# Side-chain substitutions in a minibinder against a Cytophagales ketosteroid isomerase homolog

A binder for this site has to follow a helical surface whose chemistry changes along its length: aromatic and sulfur-containing side chains dominate one stretch, and amides and charges the next. The target is a ketosteroid isomerase homolog from Cytophagales, possibly a single domain of it, and the site lies near its N-terminus. Every structure and effect described here is a computed prediction, with no binding measurements behind it.

Target sequence: MTLYRYLAFFVFCFFFVSCQSSVDEQKEIEIIKQTIADQQVAWNNFDIPAFMKAYWQSSDMSFVSKSGVVKGWDGMKERYEKNYPNQEAMGKLTFDLKEVKLTDANSAMVIGSWNLLRPEMGDIGGYFTLVLQKINGEWKIISDHTS

Starting binder sequence: SELEESMESIVEQYADELRLFDINAALYIRVTIEDFIEEYRRIVEGGGSEEELIELIIEIEIFKILVRIMEAMRRRLYPSYLDAVEYLERLRQQ

Structure prediction before any mutation:
Amino acid sequence: MTLYRYLAFFVFCFFFVSCQSSVDEQKEIEIIKQTIADQQVAWNNFDIPAFMKAYWQSSDMSFVSKSGVVKGWDGMKERYEKNYPNQEAMGKLTFDLKEVKLTDANSAMVIGSWNLLRPEMGDIGGYFTLVLQKINGEWKIISDHTS
Amino acid sequence: SELEESMESIVEQYADELRLFDINAALYIRVTIEDFIEEYRRIVEGGGSEEELIELIIEIEIFKILVRIMEAMRRRLYPSYLDAVEYLERLRQQ
């Protein structure tokens, strides 16, 4: 009798701890997905300032591309403005997220691909890996490796 | 919006878990209290020993601890639900 009571209690605890952890993770993953979707919307409205809001506004933020390594939010913004100086160059962005996962409660990794549809200049695309951190309650990209 | 729909689903998941938590916790507590009452009657009315009564008292004290653990688990689950509800409400106001 006593054994049944303790067994039932431990099963109860395990089930609800596991369920809560799963729902908490699902919530954060959806928020991260939306952060990246908002970037796509901002780019397609040709709004680089709005696109840059997903990035950690810090000199410690890292951006790596085929053009090299840029440290800091300001440097990254300059790189985008130089490489995409007009609407024709910016094109229409489409993201395809391949993996979105939490590495801990406040850290995440995203792997995906991007494509720019550019009727006059020709389409370009590639893959990216993003490292995100929850800073002041908001998910921010702290490292972006785009090829 | 797609995020609004996703967050509605997540809010519903939290709400369902809270409901299931409360139903199962209440059932566990009710059944356990009924068991204690029956055991007490068996010991007192059936000529049980002092050692049996002491053991029952110990089991009751352990049960009180288990209930406090259930309360602590609920306190962790409920803030997460409220956070999700608040986030959904902000989305609906945009």

The 94-residue binder meets the target with two helices. Each variant is made from, and compared with, the parent sequence, meaning the best design up to that point. All substitutions are in the binder.

## S6G and M73P

With S6G and M73P together, the modelled interface deteriorates sharply. In the parent sequence, S6 on helix 1 hydrogen-bonds to target E30, and M73 on helix 2 rests against target F12 and C13. The variant cannot be placed reliably on the target. Glycine loosens helices and proline interrupts their backbone hydrogen bonding, so either could be responsible.

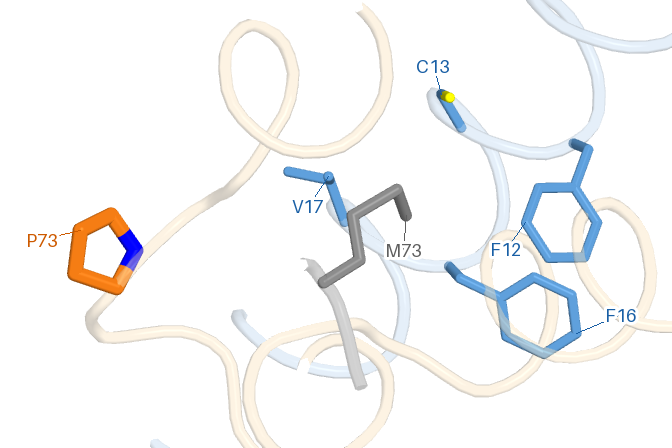
M73P, laid onto the parent's pose, near target F12, C13, F16 and V17, with the old side chain gray, the new one orange and target residues blue. Only one of the repeated predictions is pictured each time, with dashes for its possible hydrogen bonds; the text follows the consensus of the predictions, so the two can differ.

## T32N

T32N is predicted to be harmful. T32, on helix 1, lies against target R5, and with asparagine there the binder's position becomes uncertain. Asparagine lacks threonine's methyl group and may make a poorer neighbour for the aliphatic part of the arginine.

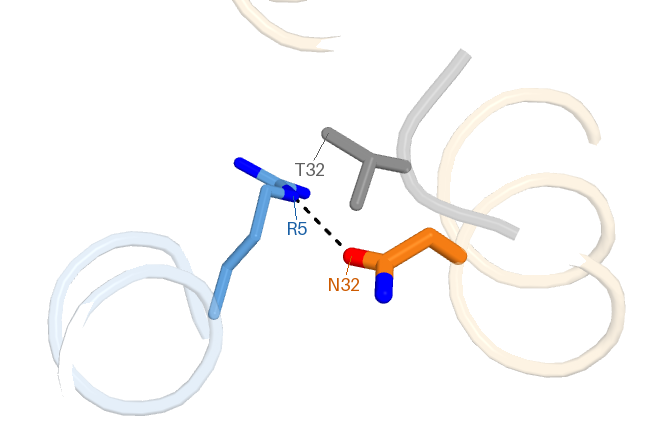
T32N beside target R5.

## E17Y and N24D

The predicted effect of E17Y with N24D is strongly negative. On helix 1 of the parent, E17 touches target C19 and N24 touches target F12; the variant has no dependable binding geometry. A bulky ring may not fit at position 17, or a carboxylate may be costly to bury against the target phenylalanine.

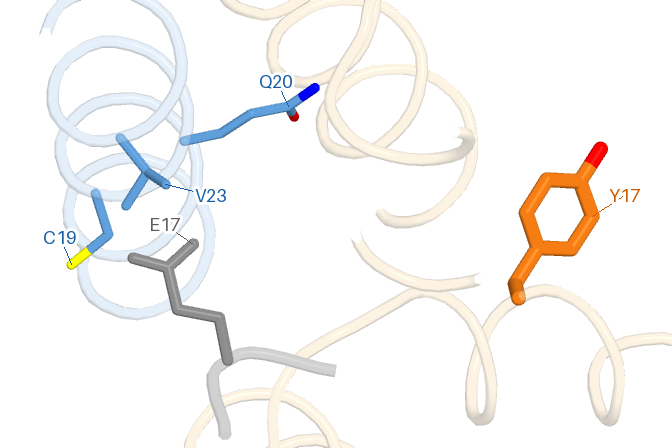
E17Y, laid onto the parent's pose, with target C19, Q20 and V23.

## D35F and E59D

Combining D35F and E59D is predicted to be very damaging. D35, on helix 1, only grazes target R5. E59, on helix 2, forms a salt bridge with R5, hydrogen-bonds to target Y6 and touches target T2. No convincing complex emerges for the variant. Aspartate keeps the charge at 59 but may be too short to reach these partners, while D35F removes an acid from the arginine's surroundings.

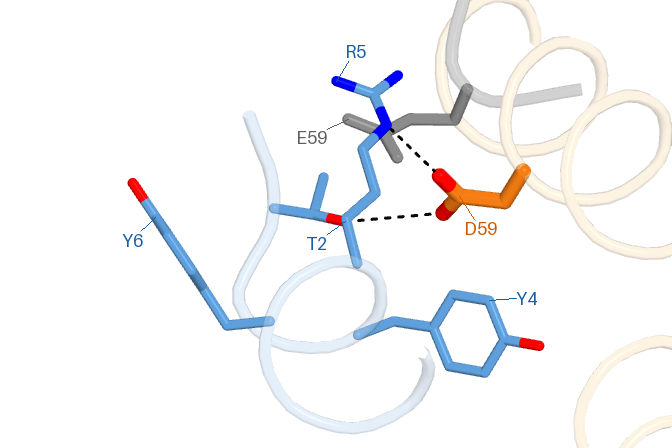
E59D with target T2, Y4, R5 and Y6.

## L3E

L3E makes the modelled interface deteriorate greatly. L3, near the start of helix 1, leans on target Q34, and its replacement leaves the binding mode unresolved. The new carboxylate may be repelled by nearby target E30, or the leucine's nonpolar surface may be needed even beside a polar partner.

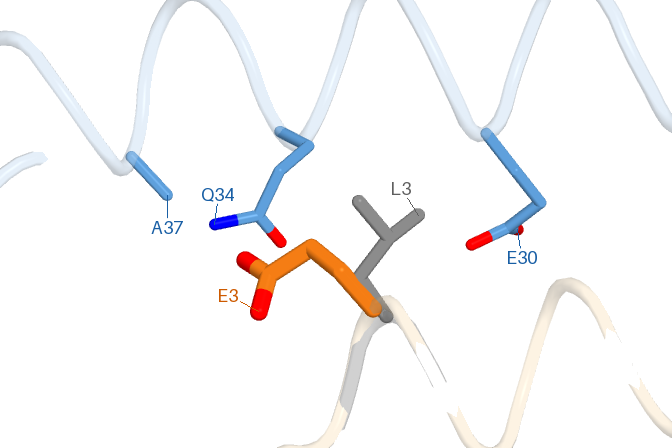
L3E, laid onto the parent's pose, with target E30, Q34 and A37.

## I69W and S80Y

The pair I69W and S80Y is predicted to be highly damaging. On helix 2, I69 sits against target F9, while S80 is only marginally in contact with target Q20, D24 and K27. The variant finds no well-defined placement. Both substitutions add large rings, so crowding is plausible at either position.

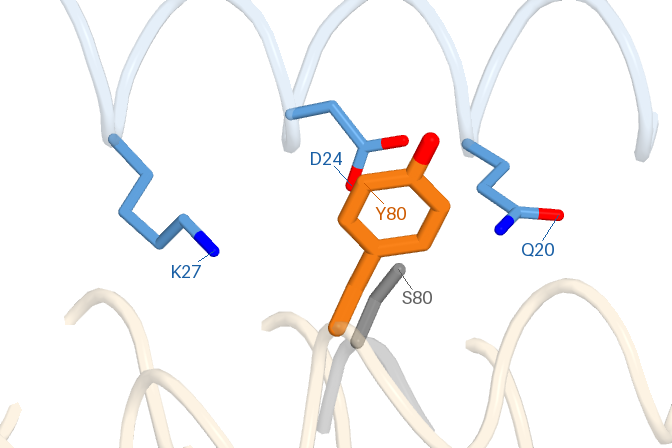
S80Y, laid onto the parent's pose, with target Q20, D24 and K27.

## L66M and Y87K

With L66M and Y87K, the modelled interface improves. Both helix 2 positions keep their partners: M66 lies against target Y6 and F9, and K87 against target I31. Elsewhere, binder D83 gains a salt bridge with target K27. Flexible methionine may adapt better to the aromatic rings, and lysine's methylene groups can stand in for part of the tyrosine, but this variant cannot apportion the benefit. It becomes the parent sequence.

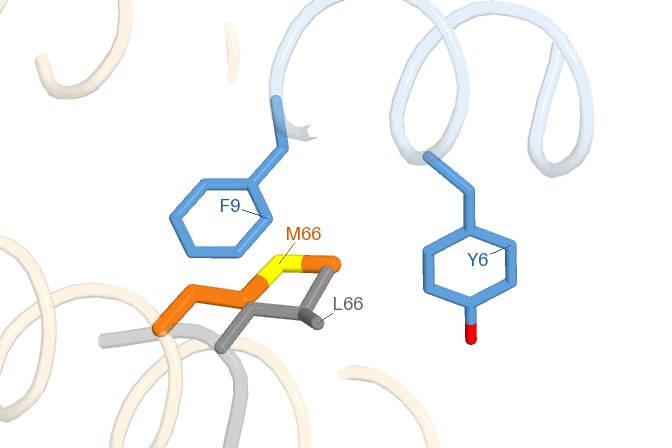
L66M with target Y6 and F9.

## M7Q

For M7Q, the predicted effect is strongly negative. In the current parent, M7 on helix 1 merely brushes target K27, E30 and I31, yet the glutamine variant cannot be positioned with any certainty. Such light contacts do not explain so large an effect, though an amide may suit this spot less than a nonpolar thioether does.

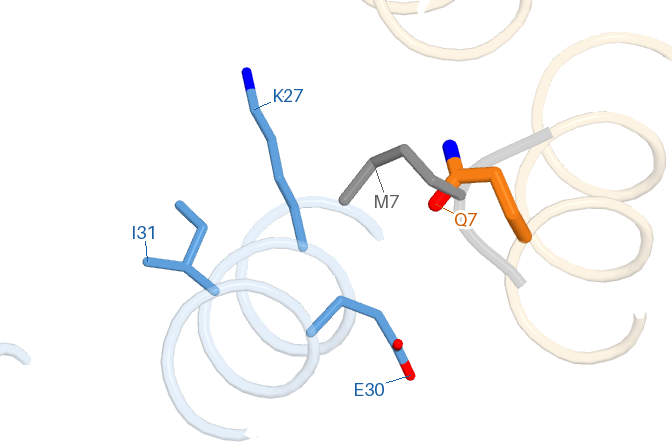
M7Q with target K27, E30 and I31.

## E59Q and L77S

E59Q together with L77S is predicted to be very harmful. Glutamine cannot reproduce the salt bridge between E59 and target R5, although it could in principle still hydrogen-bond to target Y6. Serine removes most of the surface that L77, on helix 2, presents to target Q20. The modelled complex is unreliable, and either loss could be the cause.

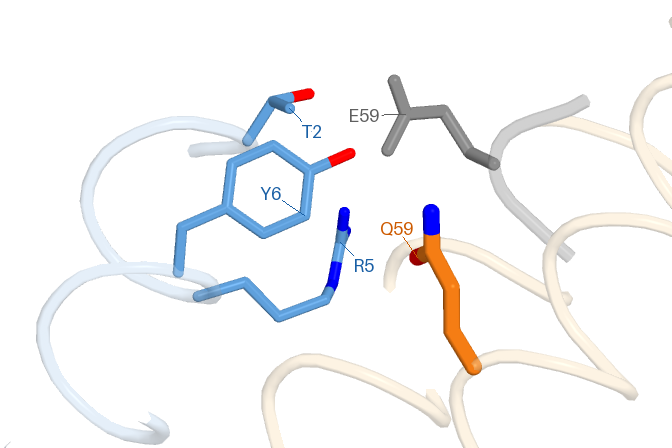
E59Q, laid onto the parent's pose, with target T2, R5 and Y6.

## Q13E

The modelled interface deteriorates with Q13E. Q13, on helix 1, touches target V23 and hydrogen-bonds to target Q26; E13 keeps the first contact but loses the hydrogen bond. Since the two side chains have nearly the same shape, the likely explanation is that the amide can donate a hydrogen bond and the carboxylate cannot.

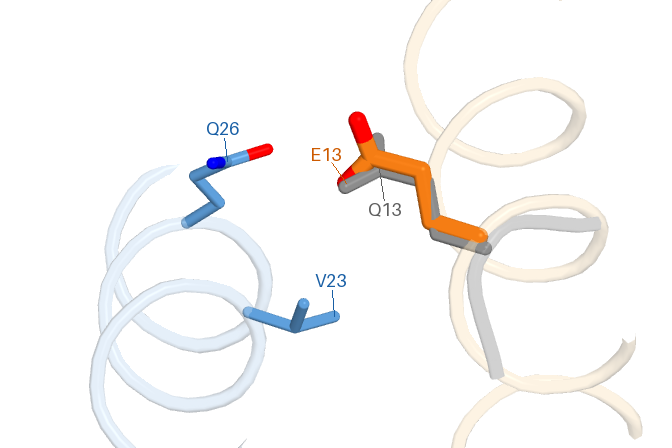
Q13E with target V23 and Q26.

## S6T and D35I

S6T and D35I have a large negative predicted effect. In the parent, S6 lies against target E30 and D35 skims target R5, whereas the variant's placement is ambiguous. Both new residues are β-branched and may sit less comfortably in helix 1, but the old contacts offer little explanation.

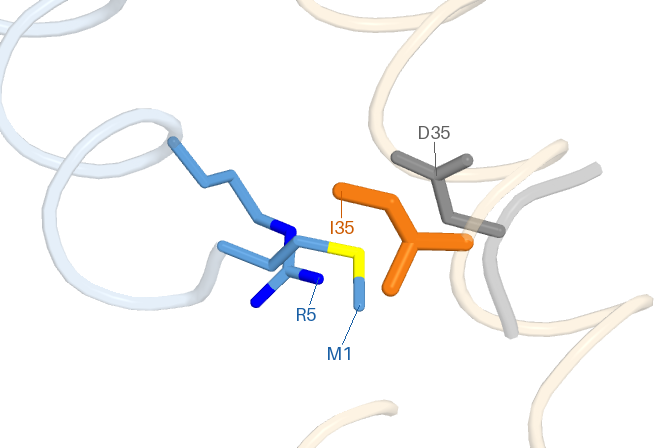
D35I, laid onto the parent's pose, with target M1 and R5.

## S80E and L91V

Introducing S80E and L91V is predicted to be very damaging. S80 hydrogen-bonds to target Q20 in the current parent. E80 gives this up and forms a salt bridge with target K27, but also comes close to the like charge of target D24. Farther along helix 2, the shorter V91 all but loses the contact L91 makes with target Q34. Neither the salt bridge nor a new contact between binder Y14 and target K27 appears to offset these costs.

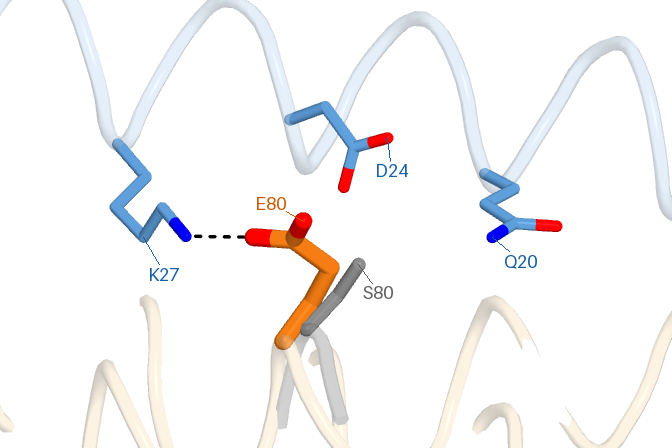
S80E with target Q20, D24 and K27.

## M66L

With M66L, which restores the starting residue while retaining K87, the modelled interface deteriorates markedly. Leucine touches the same target residues as methionine, Y6 and F9, but some distance away binder E17 loses its contacts with target F16 and Q20, including a hydrogen bond to the Q20 backbone. Branched leucine may shift how the helices settle on the target. This variant isolates position 66 and shows that the predictions prefer methionine, at least alongside K87.

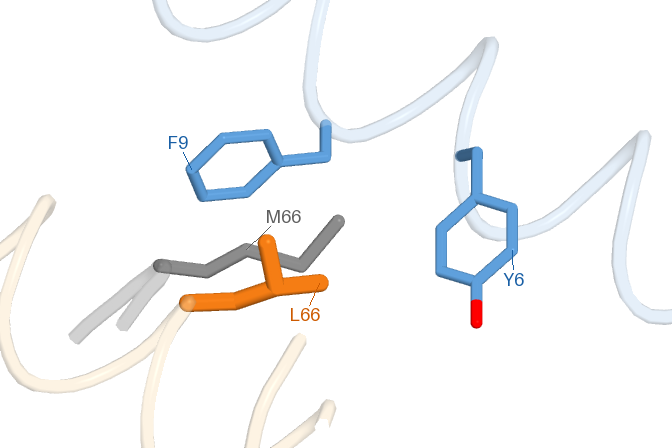
M66L with target Y6 and F9.

## N24D and F36S

N24D paired with F36S is predicted to be severely harmful. The first puts a charge where N24 meets target F12, and the second removes the helix 1 ring that lies against target R5. No trustworthy arrangement of the two chains results. Both variants containing N24D fare poorly, but each carries another substitution that could account for this.

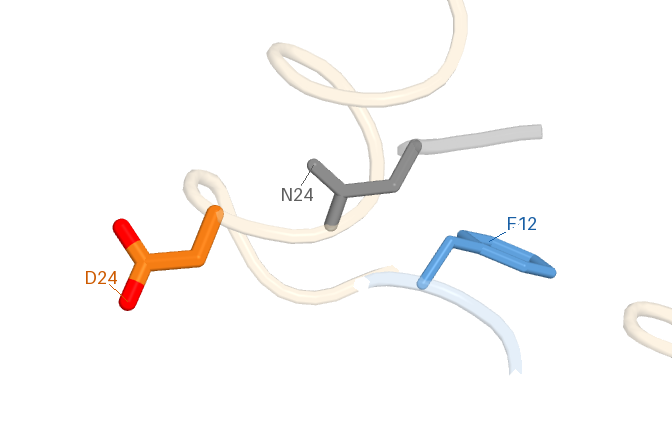
N24D, laid onto the parent's pose, beside target F12.

## S80D

On its own, S80D has a strongly negative predicted effect. The parent's S80 hydrogen-bonds to target Q20, and with aspartate the binder no longer docks in a well-defined way. Repulsion from target D24 is plausible, as with E80. Since the Y80 variant also fares badly, a small neutral hydroxyl may be what fits best, although only aspartate is tested alone.

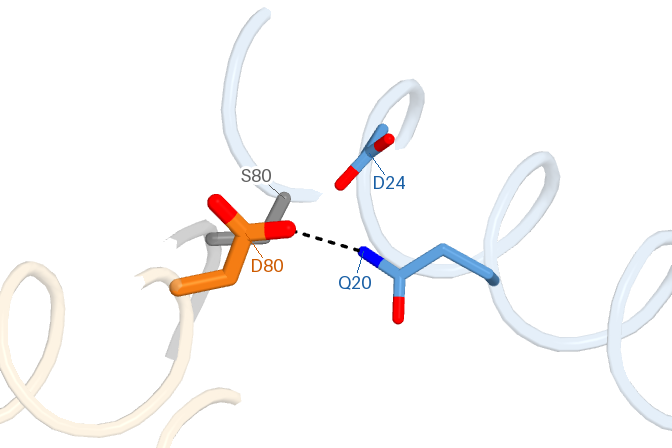
S80D with target Q20 and D24.

## E17L

E17L is predicted to be highly advantageous. In the parent, E17 touches target F16, C19 and Q20 and hydrogen-bonds to the Q20 backbone. L17 retains only F16 and C19. Leucine probably matches these nonpolar partners well enough, and avoids enough of the cost of burying a charge, to outweigh the lost hydrogen bond. The earlier E17Y variant also removes the charge, but it brings a larger side chain and N24D. E17L is carried into the parent sequence.

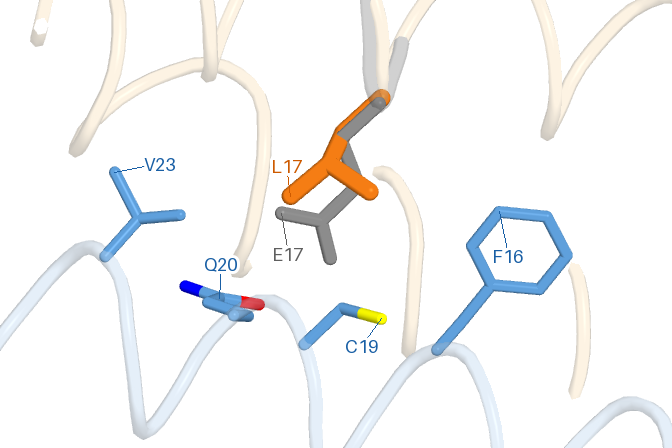
E17L with target F16, C19, Q20 and V23.

## Y14I

Y14I causes a large deterioration of the modelled interface. Y14, on helix 1, rests against target V23 and hydrogen-bonds to both the side chain and the backbone of target D24. The isoleucine variant has no reliable pose. Isoleucine is nonpolar but lacks tyrosine's reach and hydroxyl, which suggests that hydrophobicity alone is insufficient here.

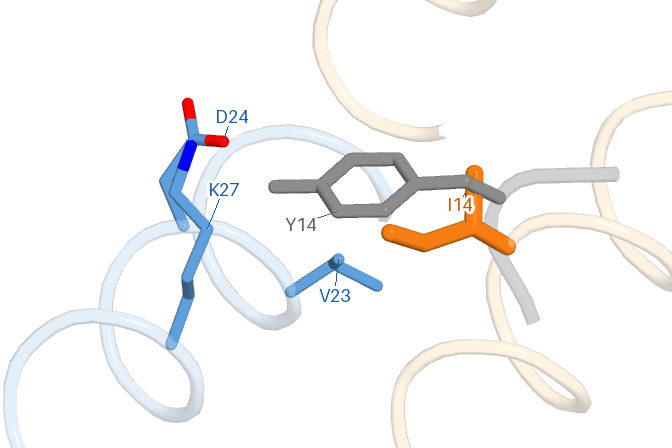
Y14I with target V23, D24 and K27.

## The final design

The best design overall carries E17L, L66M and Y87K. Its predicted interface is confidently modelled and much improved over that of the starting binder.

Final binder sequence: SELEESMESIVEQYADLLRLFDINAALYIRVTIEDFIEEYRRIVEGGGSEEELIELIIEIEIFKIMVRIMEAMRRRLYPSYLDAVEKLERLRQQ

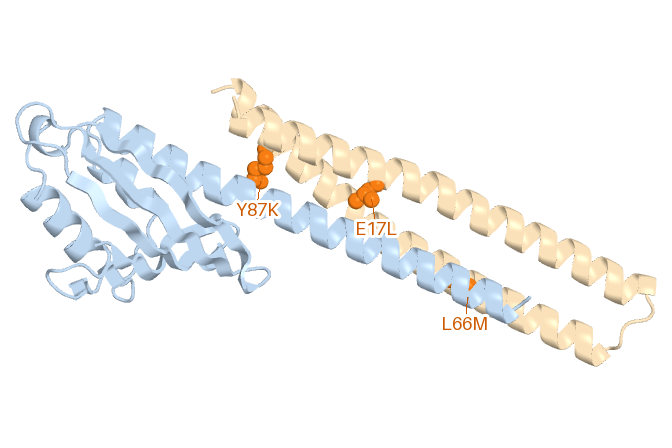
The final complex, with the target pale blue, the binder pale orange and the side chains that differ from the start as orange spheres.

## What this target favours in a binder

Along the target's nonpolar stretch, the predictions favour well-fitted hydrophobic side chains. The clearest cases are binder L17 against target F16 and C19, and binder M66 against target Y6 and F9. Binder L20, F21, Y28, I62, I69, M70 and M73 cover much of the remaining surface, though none is tested individually.

Polar target residues call for specific partners. Single substitutions support a tyrosine at binder position 14 for target D24, an amide at 13 for target Q26 and a serine at 80 for target Q20. They also support keeping binder L3, M7 and T32, despite their modest contacts. Binder E59 pairs with target R5 and Y6, but is changed only in double variants, so the case for its length and charge is less direct. The salt bridge from binder D83 to target K27 is never tested.

The predictions disfavour acids at binder positions 3, 13, 17 and 80. Paired substitutions also suggest caution with helix-breaking residues, added aromatic bulk and shortened side chains at contact positions. A salt bridge or hydrogen bond does not by itself make a better predicted interface; what seems to matter is whether the whole side chain suits its surroundings.